# Side-chain chemistry of a minibinder against a DUF2853 family protein

The site on this DUF2853 family protein poses a mixed chemical problem. Its largely helical surface places a small nonpolar patch among arginines, lysines, a histidine and an aspartate, so a binder must cover hydrophobic groups while accommodating polar neighbours that are costly to remove from water.

Target sequence: MADTDWSEDVKKYVPDADDNAIAGIVRHCGIALQSRDASLVSFTDKSELERVREKFLKKKLGLSMSDAELDGAIATIGDKLKDVRNKNRVTVYYLLADHFGKLSDFA

Starting minibinder, 68 residues: SAYEITFQLFRVYEDGILDEKDVADFLKKFTPAQLRAFLENLRAHPGKASDAAAAEKVMGLIEKQIAQ

In silico complex, binder last:
């Protein structure tokens, strides 16, 4: 269920998504995907979005843009997912990495 | 293995994928002996726990779970 659902959900937004990059993002999320709450991203939880900005965008992806620019990208991904109640972390991370041209870091 | 669990848990906390509550909840499924092994692994391999503040937080959560 969890592993199969990860790639299917990503492909709803990026039909030709890179399966190697998806697998790399699944490995990055690791054992957190065993937790239902940790497998999702809440776009109304400011502390969670700060962790996405600081730990994923800045630290993992190595981005040095301003906080405002990074927050803007997070909001843009959130807007793409606004019609979906449960926002999968794998999908959020894939769309962010794609947005910044960093998918090769995961392939 | 206890070593692998220790450092996978630490990594996902350090990377901001799990918050403190998620870690505390994850720790509830382990015995005190397993939890002590996790503590020993973190104390014995400081190079694997590159963020000292994050390591101290995770060790504190493990100690708290053992005390329960």
């Amino acid at each position: 269920m969890a592993d199969t659902d990860w790639s299917e959900d990503v492909k709803k937004y990026v039909p030709d998504a890179d399966d190697n990059a998806i697998a790399g993002i699944v490995r990055h999320c690791g054992i957190a995907l065993q937790s239902r709450d940790a497998s999702l991203v809440s776009f109304t939880d400011k502390s969670e979005l700060e962790r996405v900005r600081e730990k994923f965008l800045k630290k993992k992806l190595g981005l040095s843009m301003s906080d405002a620019e990074l927050d803007g990208a997070i909001a843009t991904i959130g807007d793409k997912l606004k019609d979906v109640r449960n926002k999968n972390r794998v999908t959020v991370y894939y769309l962010l990495a794609d947005h910044f041209g960093k998918l090769s870091d995961f392939a | 293995s206890a070593y692998e669990i220790t450092f996978q848990l630490f990594r996902v906390y350090e990377d901001g994928i799990l918050d403190e509550k998620d870690v505390a909840d994850f720790l509830k499924k382990f015995t005190p002996a397993q939890l002590r092994a996790f503590l020993e692994n973190l104390r014995a391999h400081p190079g694997k726990a590159s963020d000292a503040a994050a390591a101290e937080k995770v060790m504190g959560l493990i100690e708290k779970q053992i005390a329960q």

All structures and effects on binding described here are inferred by computation, and none is measured.

In the starting model, Q8, L9 and V12 of binder helix 1 join F26 of helix 2 around target I31. Binder R11 and D15 add polar interactions, and the loop between the two helices meets the target through G16, I17 and L18. Each round makes one mutation in the running best, initially this starting design. Target residues are always labelled as such, and all others belong to the binder.

## Round 1: R11E

With R11E in helix 1, predicted binding is weaker, and the starting design stands. Arginine lies against target H28 and hydrogen-bonds to the backbone of target R27 and H28. Glutamate cannot donate such bonds and makes no lasting contact. The salt bridge from D15 to target K59 and the contact of L9 with target I31 also disappear, although V12 and D19 gain some packing.

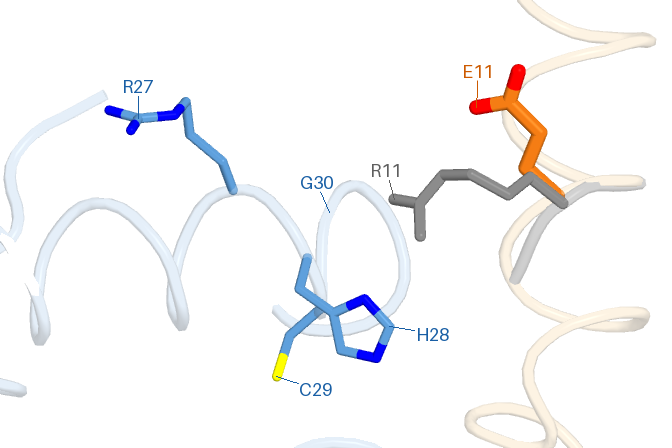
R11E, with the old side chain in gray, the new one in orange and target R27, H28, C29 and G30 in blue. Only one of the repeated predictions is pictured each time, with dashes for its possible hydrogen bonds; only those that persist from model to model count as bonds in the text.

## Round 2: R11H

Predicted affinity decreases sharply with R11H, so arginine stays. Histidine keeps neither the backbone hydrogen bonds nor the packing against target H28. It can donate a hydrogen bond, but is probably too short to reach the groups that arginine engages.

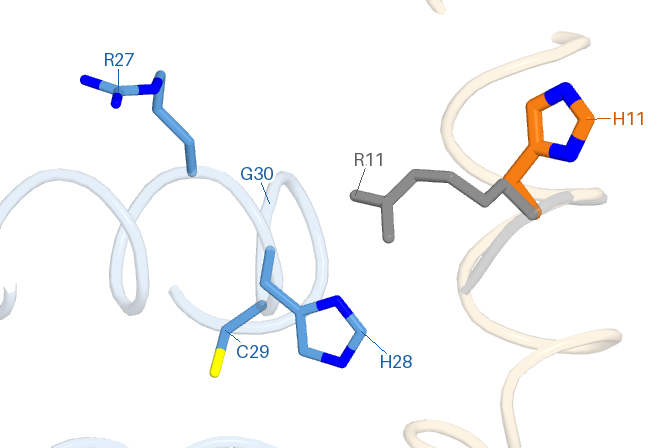
R11H beside target R27, H28, C29 and G30.

## Round 3: D19S

The loop mutation D19S gives a predicted gain and becomes the running best. Aspartate and serine both only graze target R51. Elsewhere, D22 and D25 come close to target D37, a pairing of negative charges that would ordinarily be unfavorable. These contacts do not explain the improvement.

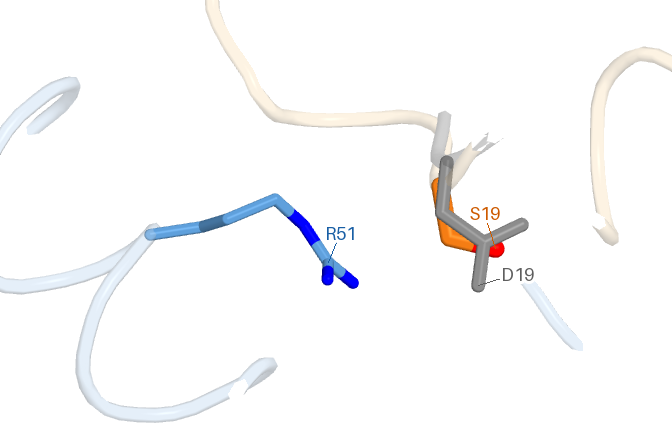
D19S near target R51.

## Round 4: G16W

G16W, also in the loop, is predicted to be severely damaging and is dropped. The glycine backbone hydrogen-bonds to target R51, whereas the tryptophan variant cannot be placed reliably on the target. The loop may need glycine's small size or conformational freedom, but there is no dependable structure to check this against.

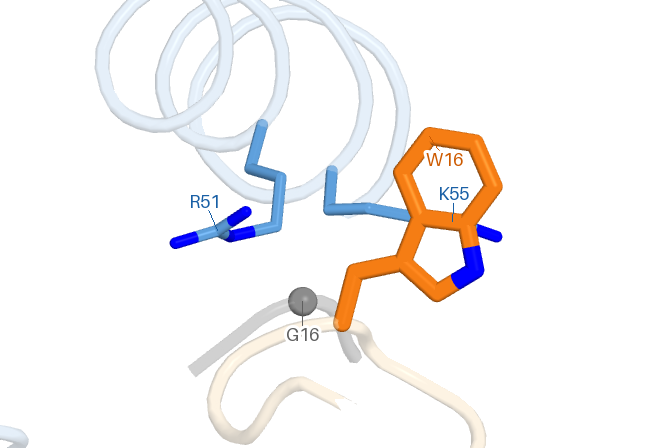
G16W with target R51 and K55.

## Round 5: L18D

L18D in the loop is expected to reduce affinity and is not kept. Leucine rests against target A32, while aspartate only skims target A32, A38 and R51. D22 gains contact with target A38 and leaves the vicinity of target D37, but this apparently fails to compensate for the lost nonpolar packing.

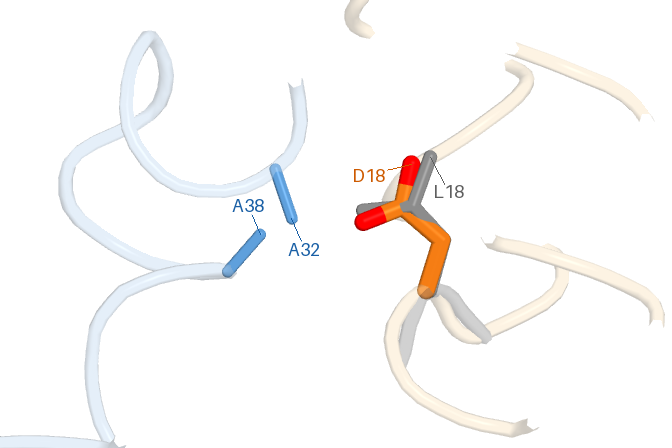
L18D beside target A32 and A38.

## Round 6: L9D

L9D in helix 1 brings a large predicted loss, leaving the running best unchanged. Leucine makes only marginal contact with target I31 at this stage, yet the aspartate variant has no reliably modelled binding position. A charge may be poorly accommodated beside the nonpolar cluster, and aspartate may also destabilize the helix.

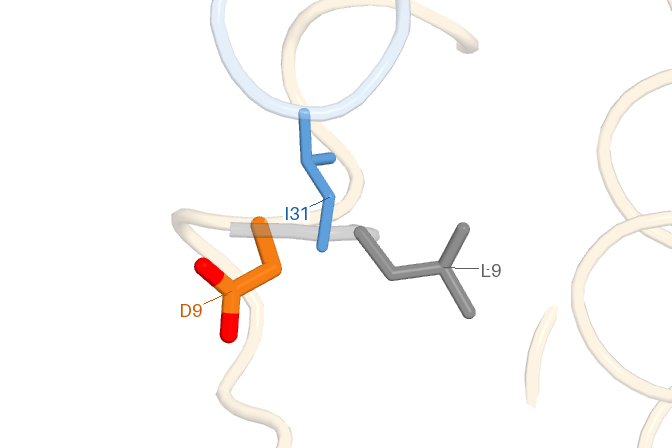
L9D laid onto the earlier design's pose, with target I31.

## Round 7: F26V

Predicted binding is much weaker with F26V in helix 2, and phenylalanine is retained. Its ring presses against target I31, whereas valine has no persistent contact with the target. Both side chains are hydrophobic, which suggests that this position also needs enough length and surface to reach across from the second helix.

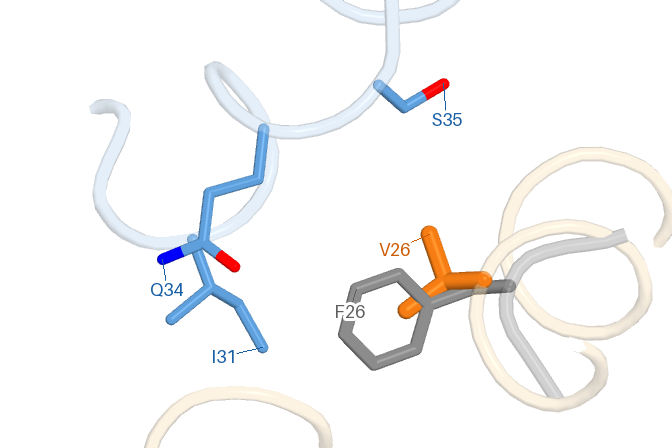
F26V with target I31, Q34 and S35.

## Round 8: L18M

Predicted affinity increases with the loop mutation L18M, which joins D19S in the running best. Methionine preserves leucine's contact with target A32 and extends to target A38. The I17 backbone also gains a hydrogen bond to target R89, and D22 settles against target A38. Taken with L18D, this suggests that the two alanines suit a nonpolar partner, particularly one long and flexible enough to cover both.

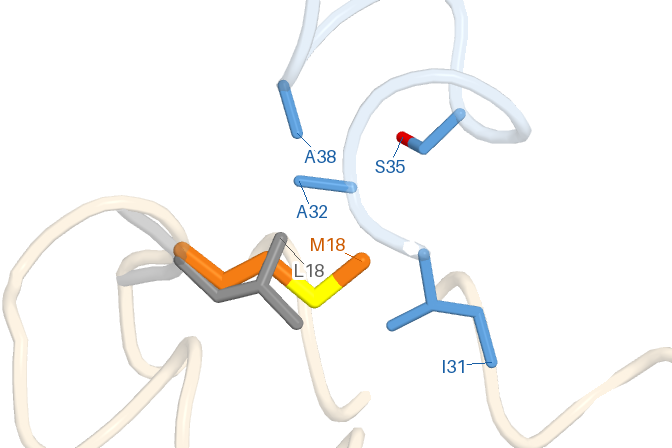
L18M among target I31, A32, S35 and A38.

## Round 9: V12Q

V12Q in helix 1 is expected to reduce affinity greatly and is discarded. Valine sits against target I31 and A32, and glutamine trades this packing for a hydrogen bond to the backbone of target H28. Q8 gains a bond to the backbone of target I31, but R11 loses both of its bonds to the target backbone, and I17 parts from target A32. The longer side chain appears to disrupt more than it adds.

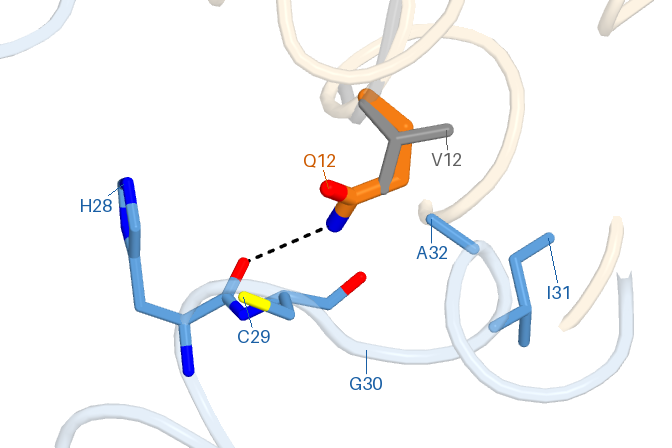
V12Q alongside target H28, C29, G30, I31 and A32.

## Round 10: S19W

A large predicted loss follows S19W in the loop, so serine remains. Tryptophan lies against target R51, which serine only brushes. However, the backbone hydrogen bonds from G16 to target R51 and from I17 to target R89 both vanish. Accommodating the bulky ring probably disturbs the fit of the loop.

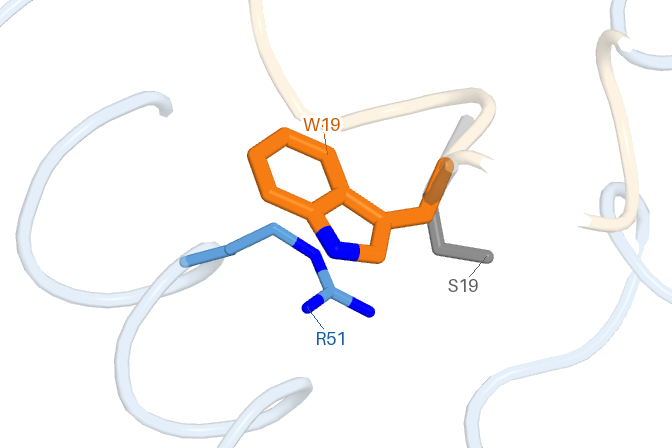
S19W next to target R51.

## Round 11: L9R

With L9R in helix 1, predicted affinity decreases steeply, and the mutation is set aside. Arginine, like leucine, scarcely reaches target I31. The losses lie elsewhere: Q8 separates from target I31, and I17 loses both its packing against target A32 and its bond to target R89. Since charges of either sign fare badly here, leucine may help organize the surrounding interface.

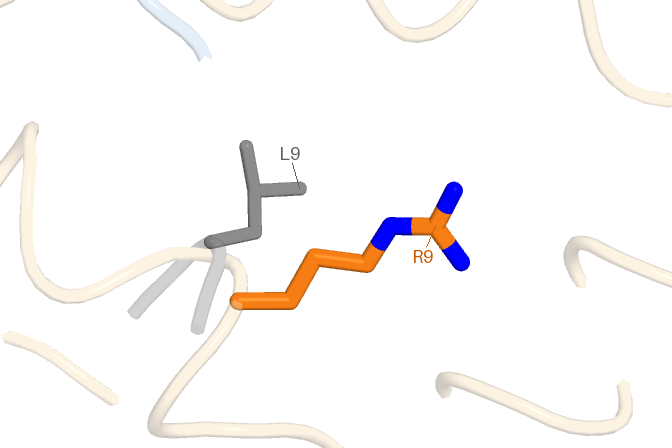
L9R with the old binder laid onto the new pose and no target residue close enough to draw.

## Round 12: F10L

F10L in helix 1 is predicted to be advantageous and is carried forward with D19S and L18M. Neither phenylalanine nor leucine touches the target consistently, so the contacts offer no explanation. An effect on the binder's own packing or helix stability is possible.

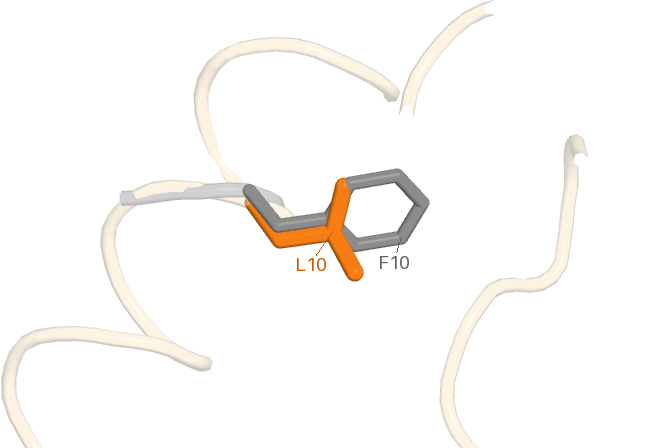
F10L, with no target residue near enough to be drawn.

## Round 13: K29Q

Predicted binding is essentially unchanged by K29Q in helix 2, and the running best keeps lysine. Lysine has only a glancing contact with target Q34, and glutamine has no stable partner on the target. The positive charge at this peripheral position seems to contribute little.

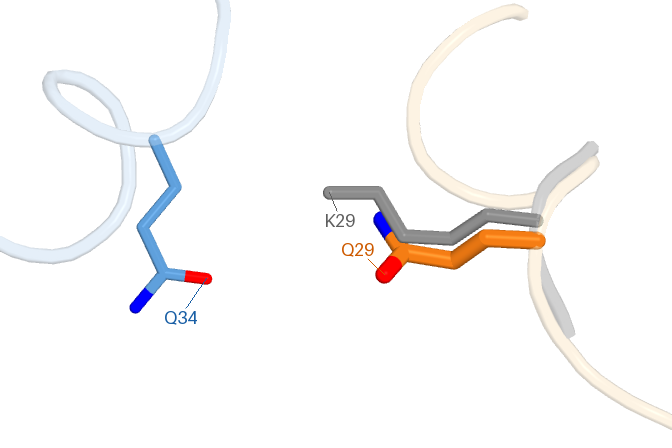
K29Q near target Q34.

## Round 14: G16W

G16W, now made in a design carrying L18M and F10L, leaves predicted binding far weaker and is again rejected. This time the backbone bond to target R51 survives, tryptophan contacts target R51 and K55, and the E14 backbone bonds to target K55. In exchange, D15 loses its packing against target H28, while I17 loses its contact with target C29 and its bond to target R89. As with S19W, added bulk appears to gain local contact at the expense of neighbouring residues.

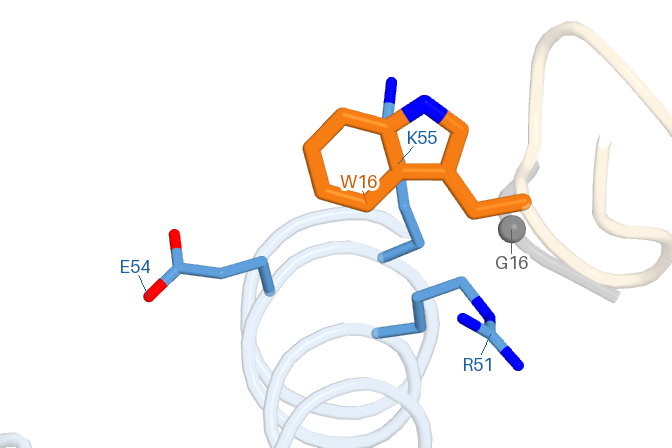
G16W with target R51, E54 and K55.

## Round 15: D15N

D15N, at the end of helix 1, is predicted to be tolerated, with no clear change, and is not adopted. Asparagine keeps the packing against target H28 and replaces the salt bridge to target K59 with a hydrogen bond. A neutral acceptor of similar shape seems to serve this lysine about as well as a carboxylate.

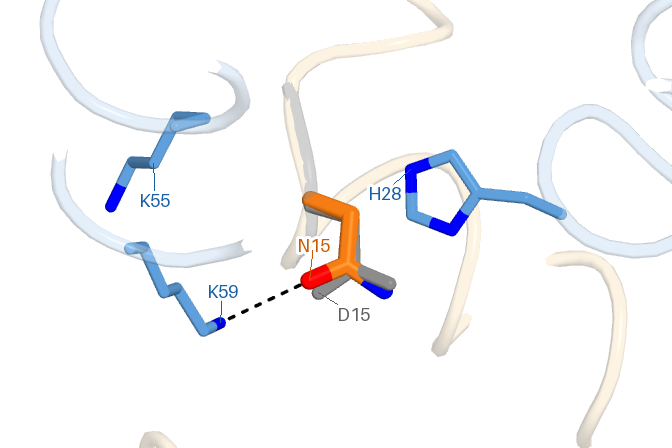
D15N beside target H28, K55 and K59.

## Round 16: V12T

Predicted affinity stays about level with V12T in helix 1, so valine remains. Valine packs against target I31, whereas threonine makes only light contact with target C29, I31 and A32. Threonine shares valine's compact, β-branched shape, and the contrast with V12Q suggests that size and shape matter more here than strict hydrophobicity.

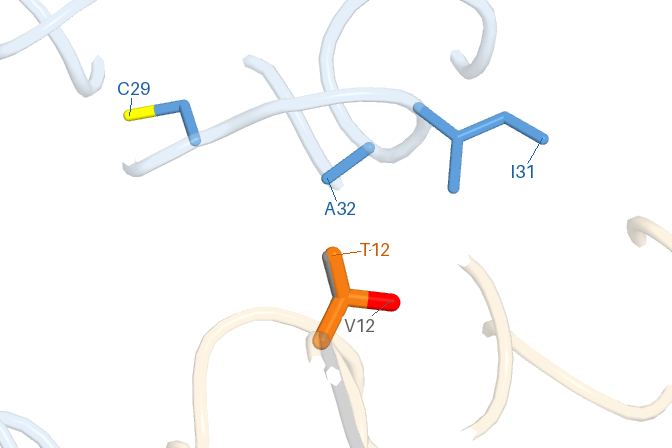
V12T with target C29, I31 and A32.

## The design with F10L, L18M and D19S

The best design overall combines F10L, L18M and D19S. Its interface is modelled with confidence, and its predicted binding is much stronger than that of the starting design.

Final sequence: SAYEITFQLLRVYEDGIMSEKDVADFLKKFTPAQLRAFLENLRAHPGKASDAAAAEKVMGLIEKQIAQ

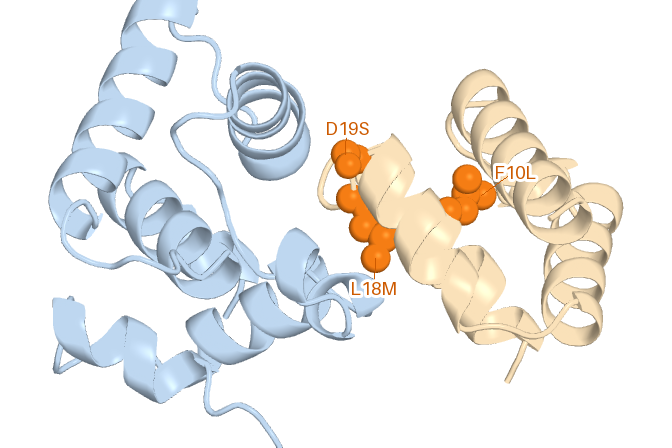
The final complex, with the target in pale blue, the binder in pale orange and the side chains changed by F10L, L18M and D19S as orange spheres.

For this target, the predictions favor a nonpolar centre bordered by well-placed hydrogen bonds. Target I31 is covered by Q8, L9, V12 and F26, with preferences for leucine over a charged residue at 9, a compact branched side chain at 12 and a large hydrophobe at 26. Arginine is preferred at 11, where it reaches the target backbone, while either aspartate or asparagine at 15 can partner target K59.

In the loop, the predictions favor glycine at 16, methionine at 18 across target A32 and A38, and a small neutral serine at 19. I17, which is never varied, contacts target H28, C29, A32 and R89. Away from the interface, leucine is preferred to phenylalanine at 10. The changes to avoid are charge at 9, aspartate at 18, shorter side chains at 11 or 26, glutamine at 12 and tryptophan at 16 or 19. The last three can each add a contact, yet they cost existing hydrogen bonds and greatly lower predicted affinity.